The starting design is a 113-residue nanobody directed at a metal-binding protein. The target sequence here may be just one domain of that protein.

Target: MTVLGDRVQKEELLHLHMLFIHVRKYYETITNEEIPTERYNSLHISPVHIHKNKKSHKEAILVLGQEIVDHIGRKPAMLSFSHEMSTPSEIAVEN

Starting nanobody: EVQLVESGGGVVQPGGSLRLSCVASRITSSLNAMAWYRQTPGNQRDWLATIDSYGETYYADSVKGRFTVSRDNAKNTVYLQMNSLRPEDTALYYCRDLILDYWGQGTLVTVSS

Predicted complex (target, then binder):
């Protein structure tokens, strides 16, 4: 990969930023959980801020993505409900 | 590895002013988007202000008009100018690198007569 990252169009970054917002919303809807995105919120940027530069949107995407991944990897609400039926050796008990 | 150190806290009377500093060390280029938070005992840390990599600033309603965040990239430092201080501004004040998720150790501000 060359330095083509500098040639990524701002419109593409705005679409990716919006996609991550929709991923968060979709996850919250199907799980009835709220993903805590406190760092992302503190950046005070959203996809509708079309005047902000590409770097700001790239940083927002990375932070939002990380916060989504951190939450999803923790323990899904549906997983905690349904895993009563699983063998204990798989996940829930360290011995 | 980035290290953040806050300073400038102290005791001040109501209506007074303080300027906090947050110095970042061990960075190789410029500061990331940085934010100030405060915490009172028994409560979560509250966001106060953000300054992004390009110098745009944002404020919580509770401090808008009284607090000003700024940056000096040559010194790898972010400042929080606090004016018209009130007893409810008494807290431990933290800076945070929003991209790397590093916190400073905090500096205490006490507003009392």
């Amino acid at each position: 990969m060359t330095v083509l990252g500098d040639r990524v169009q701002k419109e593409e970054l705005l679409h990716l930023h919006m996609l991550f917002i929709h991923v968060r919303k979709y996850y919250e809807t199907i799980t009835n959980e709220e993903i805590p995105t406190e760092r992302y919120n503190s950046l005070h940027i959203s996809p509708v801020h079309i005047h902000k530069n590409k770097k700001s949107h790239k940083e927002a995407i990375l932070v939002l993505g990380q916060e989504i991944v951190d939450h999803i990897g923790r323990k899904p609400a549906m997983l905690s409900f349904s895993h009563e039926m699983s063998t204990p050796s798989e996940i829930a008990v360290e011995n | 590895e980035v290290q953040l150190v806050e300073s400038g806290g102290g005791v001040v009377q109501p209506g007074g002013s303080l300027r906090l500093s947050c110095v970042a060390s061990r960075i190789t280029s410029s500061l990331n988007a940085m934010a100030w938070y405060r915490q009172t005992p028994g409560n979560q840390r509250d966001w106060l202000a953000t300054i992004d990599s390009y110098g745009e600033t944002y404020y919580a309603d509770s401090v808008k008009g009284r607090f000003t965040v700024s940056r000096d990239n040559a010194k790898n430092t972010v400042y929080l100018q606090m004016n018209s201080l009130r007893p409810e501004d008494t807290a431990l004040y933290y800076c945070r690198d929003l991209i790397l998720d590093y916190w400073g150790q905090g500096t205490l501000v006490t507003v009392s007569s």

Residues are numbered sequentially along each chain, with no antibody scheme. Nothing here has been tested in the lab: the structures and all effects on binding are computed.

The nanobody sits against two helical stretches of the target and the loop between them. Its framework Y37 hydrogen-bonds to target E38 and S42, and W47 rests on target H44. From CDR2, T50 bonds to the backbone of target S42, while Y54, E56 and Y58 reach the target's H44, K52, N53 and K55. From CDR3, R96 and D101 form salt bridges with target E38 and R39 respectively, L98 lies on target S42 and L43, and I99 on target E59. Each mutant is built on the running best and compared with it.

The first mutant combines Y54→F and R96→L. Y54, in CDR2, packs on target N53 and K55, and R96, in CDR3, pairs with target E38 while lying against the similarly charged R39. The mutant ranks worse, and the model cannot place it with confidence. Both changes remove polar groups facing a polar surface, and the lost salt bridge is a plausible cost.

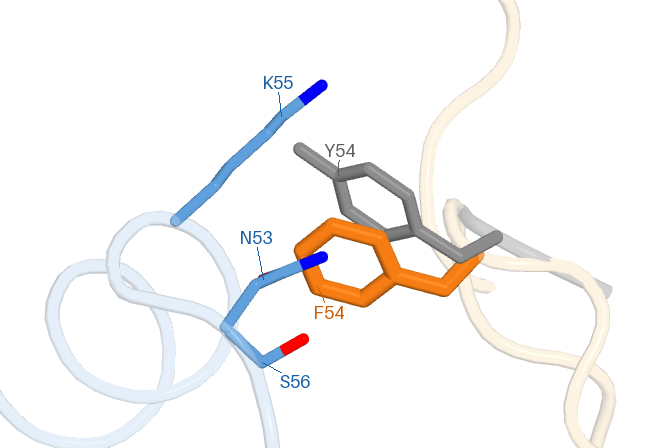
Y54→F, overlaid on the earlier pose, near target N53, K55 and S56, with the old side chain gray, the new one orange and target residues blue. The close-ups each come from a single predicted structure, whose polar contacts are dashed; some don't hold up in repeat predictions, and the text doesn't count them.

E56→I and Y58→W alter the CDR2 residues that share target K52. E56 forms a salt bridge with it, and Y58 hydrogen-bonds to it while resting on target H44. Together they are predicted to weaken binding, and no reliable pose emerges. Isoleucine cannot pair with a lysine and tryptophan may be too bulky, so either could be responsible.

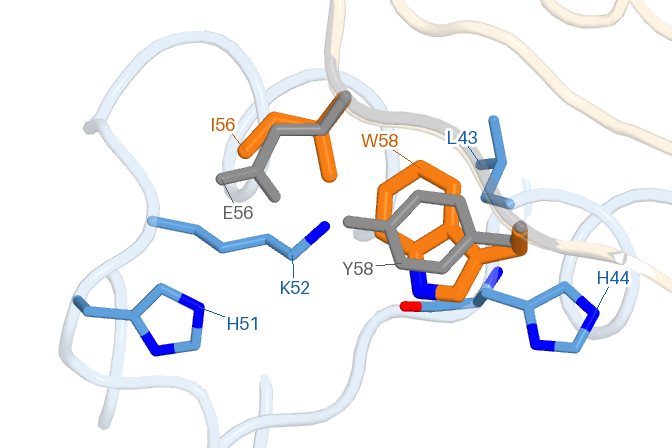
Y58→W and E56→I, overlaid on the earlier pose, with target L43, H44, H51 and K52.

Next come Y54→D, replacing the ring that lies on target N53 and K55, and D101→N, neutralizing the CDR3 acid paired with target R39. This mutant ranks better and becomes the running best. D54 hydrogen-bonds to target N53 and S56, N101 still packs on R39 without the salt bridge, and binder I99 gains contact with target L43. A short acid plausibly suits this polar, lysine-rich patch, though the credit cannot be divided between the changes.

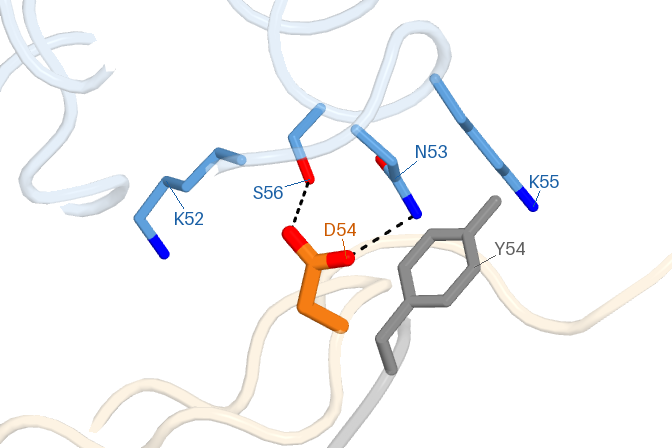
Y54→D among target K52, N53, K55 and S56.

S30→G removes a CDR1 hydroxyl bonded to target K55, and R96→T shortens the side chain that meets target E38 and R39. The pair ranks far worse. Neither new residue keeps a steady hold on the target, and binder I99 loses target L43. Threonine is probably too short to stand in for arginine, and glycine may also loosen CDR1.

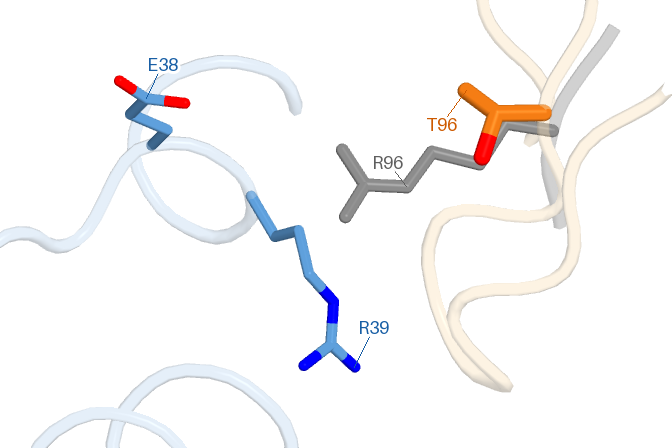
R96→T beside target E38 and R39.

D52→E and D54→E each lengthen a CDR2 acid by one carbon. In the running best, D52 forms a salt bridge with target K52, and D54 bonds to target N53 and S56. Predicted binding weakens, and the nanobody adopts a different pose. E52 now packs on target V48 and hydrogen-bonds to H49, while E54 has no lasting partner. Since the charges are unchanged, reach seems to matter at one or both positions.

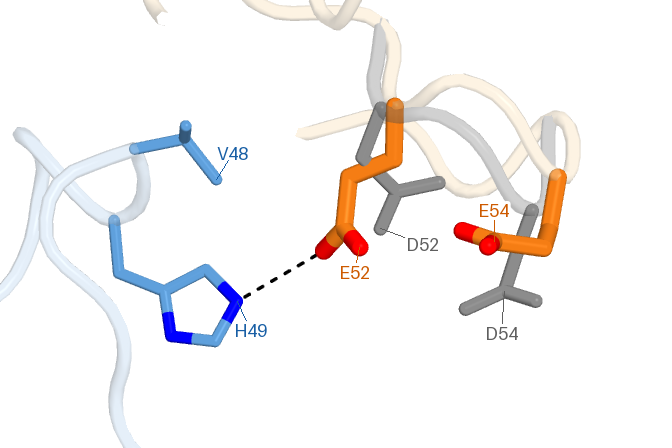
D54→E and D52→E, with the old binder overlaid on the new pose, near target V48 and H49.

Y58→F takes only the hydroxyl from the ring that rests on target H44 and bonds to target K52. The ranking is about the same, so the running best keeps its tyrosine. F58 still packs on H44, with no bond to K52. That hydrogen bond apparently adds little, perhaps because water can satisfy the lysine equally well.

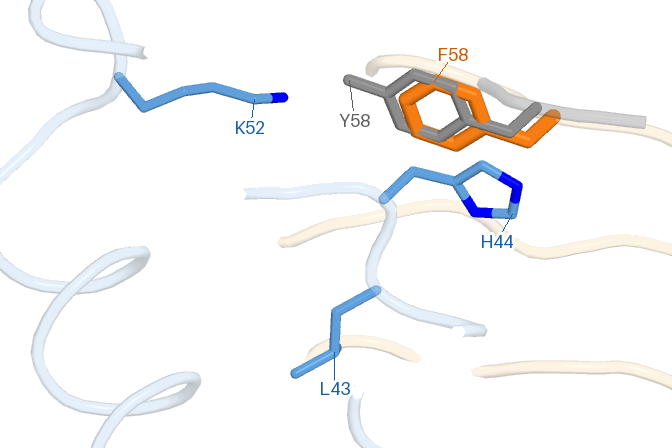
Y58→F with target L43, H44 and K52.

Another mutant pairs S53→D with Y58→H. S53, in CDR2, packs on target K55 and hydrogen-bonds to target E59, and Y58 meets target H44 and K52. It is predicted to weaken binding greatly, and its placement is uncertain. An aspartate facing E59 would bring two negative charges together, while histidine offers H44 a smaller, more polar ring. Both may contribute.

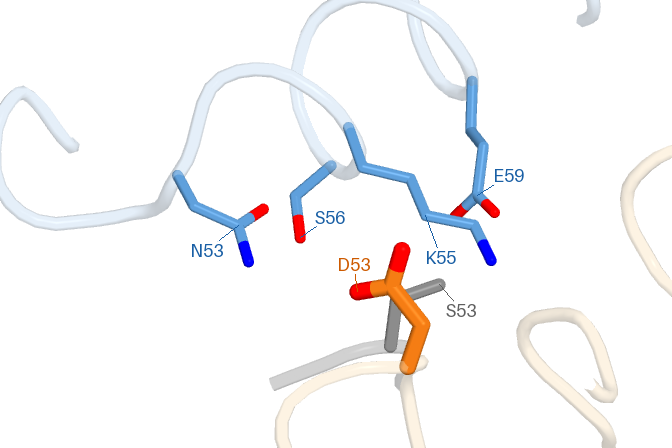
S53→D, overlaid on the earlier pose, with target N53, K55, S56 and E59.

T50→H and I99→L touch different loops. T50, in CDR2, sits on target S42 and bonds to its backbone. I99, in CDR3, packs on target L43 and E59, and its backbone bonds to target R39. The result ranks far worse, with no dependable pose. Histidine may not fit where threonine lies so close to the target's main chain, although this mutant alone cannot separate the two effects.

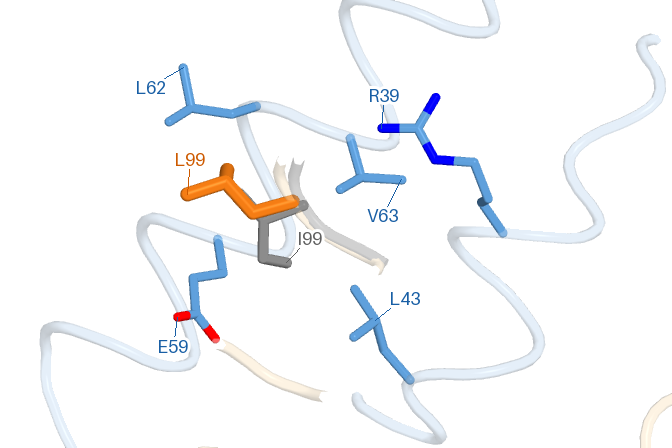
I99→L, overlaid on the earlier pose, with target R39, L43, E59, L62 and V63.

D52→G and D54→G remove the side chains that pair with target K52 and bond to target N53 and S56. This mutant ranks worse. Neither glycine makes a persistent contact. The likely cost is the loss of those polar interactions, possibly along with a floppier CDR2.

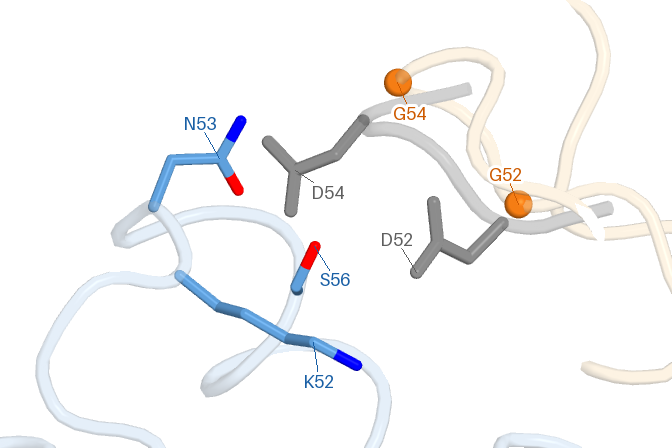
D54→G and D52→G near target K52, N53 and S56.

In CDR3, R96→M replaces the partner of target E38, and N101→A trims a side chain that, like R96, packs on target R39. Binding is predicted to be much weaker, and the model finds no convincing arrangement. Methionine keeps much of arginine's length but cannot form a salt bridge, which hints that length is not enough. The reduced packing at 101 could matter too.

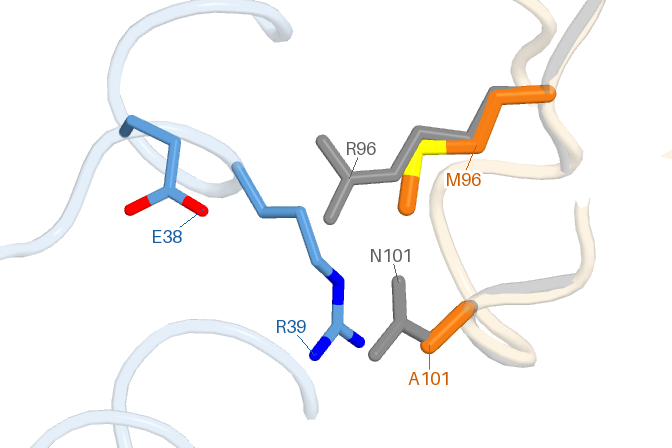
R96→M and N101→A, overlaid on the earlier pose, beside target E38 and R39.

S53→D is then made on its own, again replacing the serine that touches target K55 and bonds to target E59. It ranks far worse, and the nanobody cannot be placed reliably. This change is therefore enough to account for the earlier result with Y58→H. Repulsion from E59 probably outweighs any attraction to K55.

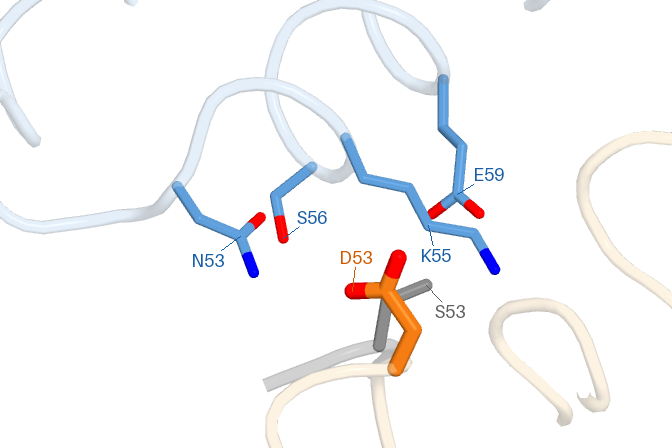
S53→D, overlaid on the earlier pose, near target N53, K55, S56 and E59.

T50→Q lengthens the residue bonded to the backbone of target S42, and D52→K reverses the charge that pairs with target K52. The model predicts a large loss of binding and settles on no clear pose. Lysine facing lysine should repel, and glutamine, like histidine, may crowd position 50.

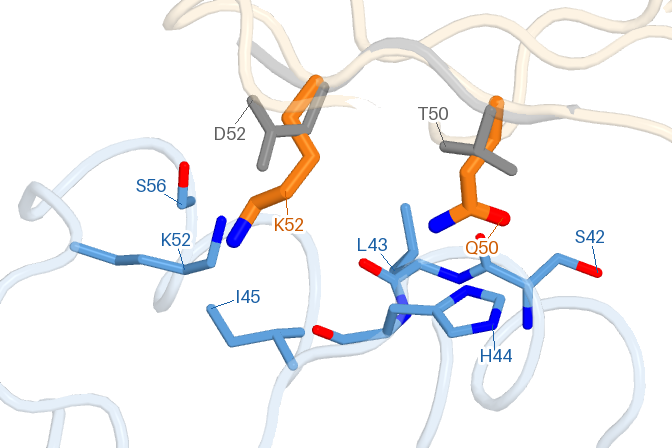
T50→Q and D52→K, overlaid on the earlier pose, with target S42, L43, H44, I45, K52 and S56.

I99→L, alone this time, moves the branch point of the side chain lying on target L43 and E59, at a residue whose backbone bonds to target R39. It is predicted to strengthen binding and is carried forward. L99 packs on target E59 and L62, giving up L43 and R39. Elsewhere, the backbones of binder L31 and A33 bond to target K55 and E59 respectively, and binder D54 packs on target K52. Leucine's shape may let CDR1 settle closer to the helix. The result also points to T50→H as the problem in the earlier pair.

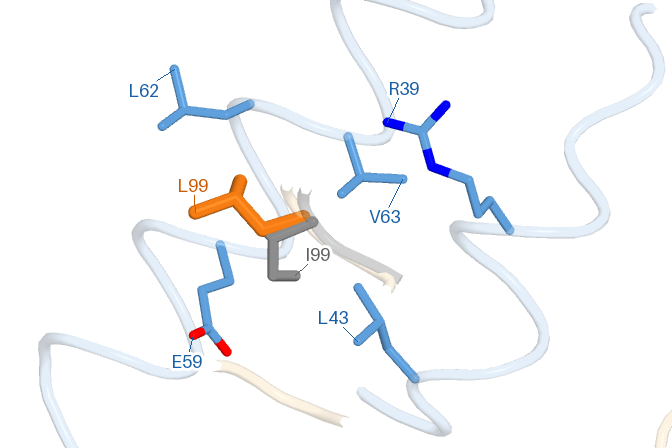
I99→L among target R39, L43, E59, L62 and V63.

Y58→H is now combined with R96→E. Y58 contacts target H44 and K52, and R96 in this running best lies against target R39, positive charge beside positive charge. The mutant ranks far worse. H58 stays on H44 and bonds to the backbone of target L43, but E96 hardly reaches R39. Around target S42, binder Y37 loses its hydrogen bond, L98 loses its packing, and T50 switches from the backbone to the side chain. An acid at 96 might seem a good match for R39, but it probably also faces target E38. The histidine's share is unknown.

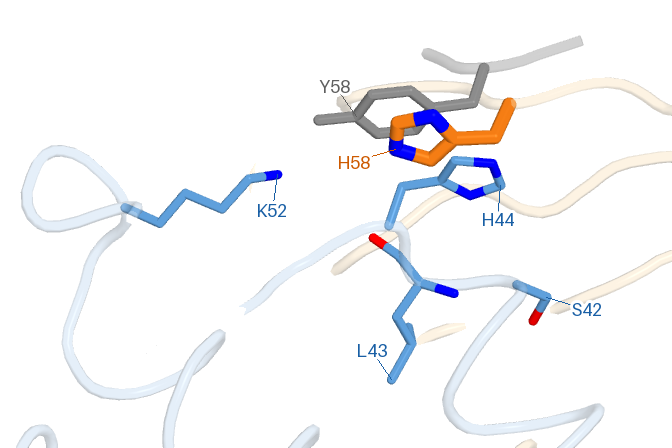
Y58→H with target S42, L43, H44 and K52.

S53→I replaces the serine that meets target K55 and E59, and E56→D shortens an acid paired with target K52. These changes are predicted to weaken binding. D56 keeps the salt bridge, and I53 packs on target K55, S56 and E59 with no hydrogen bond. Binder L31 loses its backbone bond to K55, and D54 its packing on K52. The bulkier isoleucine may nudge the loops away, but the contacts do not settle the cause.

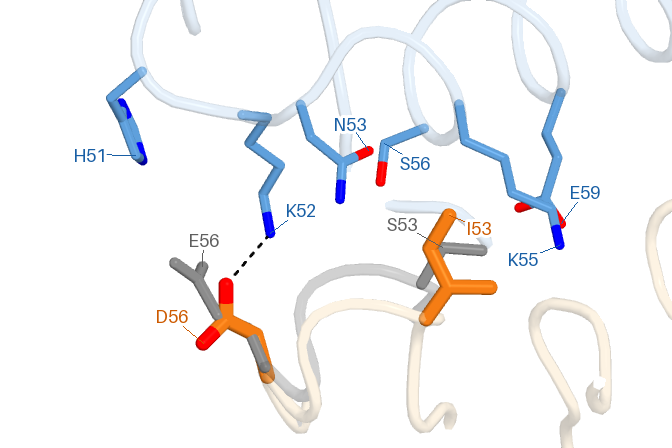
S53→I and E56→D with target H51, K52, N53, K55, S56 and E59.

S30→Q and A33→T both lie in CDR1. S30 bonds to target K55 through its side chain and backbone, and the backbone of A33 bonds to target E59. This mutant ranks better and becomes the running best. Q30 has no steady contact, but T33 keeps the backbone bond, adds a side-chain bond to E59 and packs on target L43. Binder N32 now bonds to K55, while the L31 bond to K55, the S53 bond to E59 and D54's packing on target K52 disappear. Threonine's hydroxyl and methyl plausibly suit an acid next to a leucine, though neither change is tried alone.

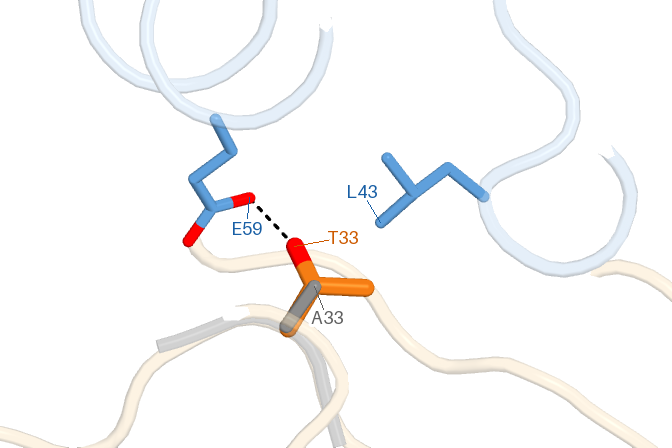
A33→T beside target L43 and E59.

That last mutant is the best overall. It carries S30→Q, A33→T, Y54→D, I99→L and D101→N, ranks far better than the start, and has a confidently predicted interface.

Final nanobody: EVQLVESGGGVVQPGGSLRLSCVASRITSQLNTMAWYRQTPGNQRDWLATIDSDGETYYADSVKGRFTVSRDNAKNTVYLQMNSLRPEDTALYYCRDLLLNYWGQGTLVTVSS

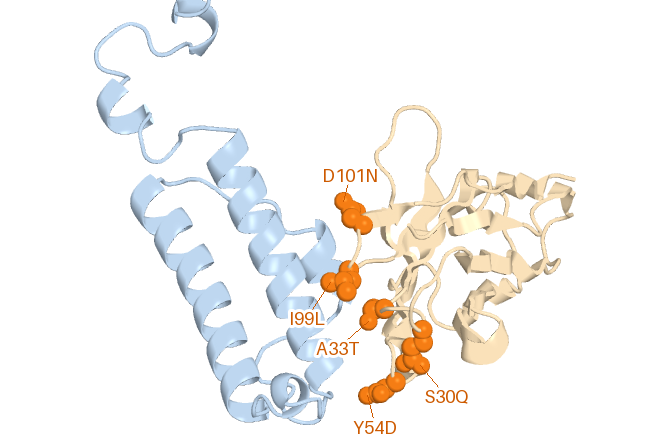
The final complex, with the target pale blue, the binder pale orange and the side chains that differ from the start as orange spheres.

Against this target, the predictions favor short polar side chains in CDR2: aspartate at binder 52 for target K52, aspartate at 54 for target N53, and serine at 53 beside target K55 and E59. They favor leucine at binder 99 against target E59 and L62, and the best design puts threonine at 33 to meet L43 and E59. Binder Y37, W47, T50 and L98 cover the target's stretch from E38 to H44, though of these only T50 is ever varied. Tyrosine and phenylalanine serve about equally at 58, over target H44. Arginine is the choice at 96 by target E38, despite the nearby R39, since every mutant replacing it ranks worse, albeit always with a second change. The best design does without an acid at 101 or a side-chain contact at 30.

The clearest thing to avoid is an acid at binder 53. On the evidence of paired changes, the predictions also disfavor larger residues at 50, lysine at 52, and lengthening or removing the acids at 52 and 54.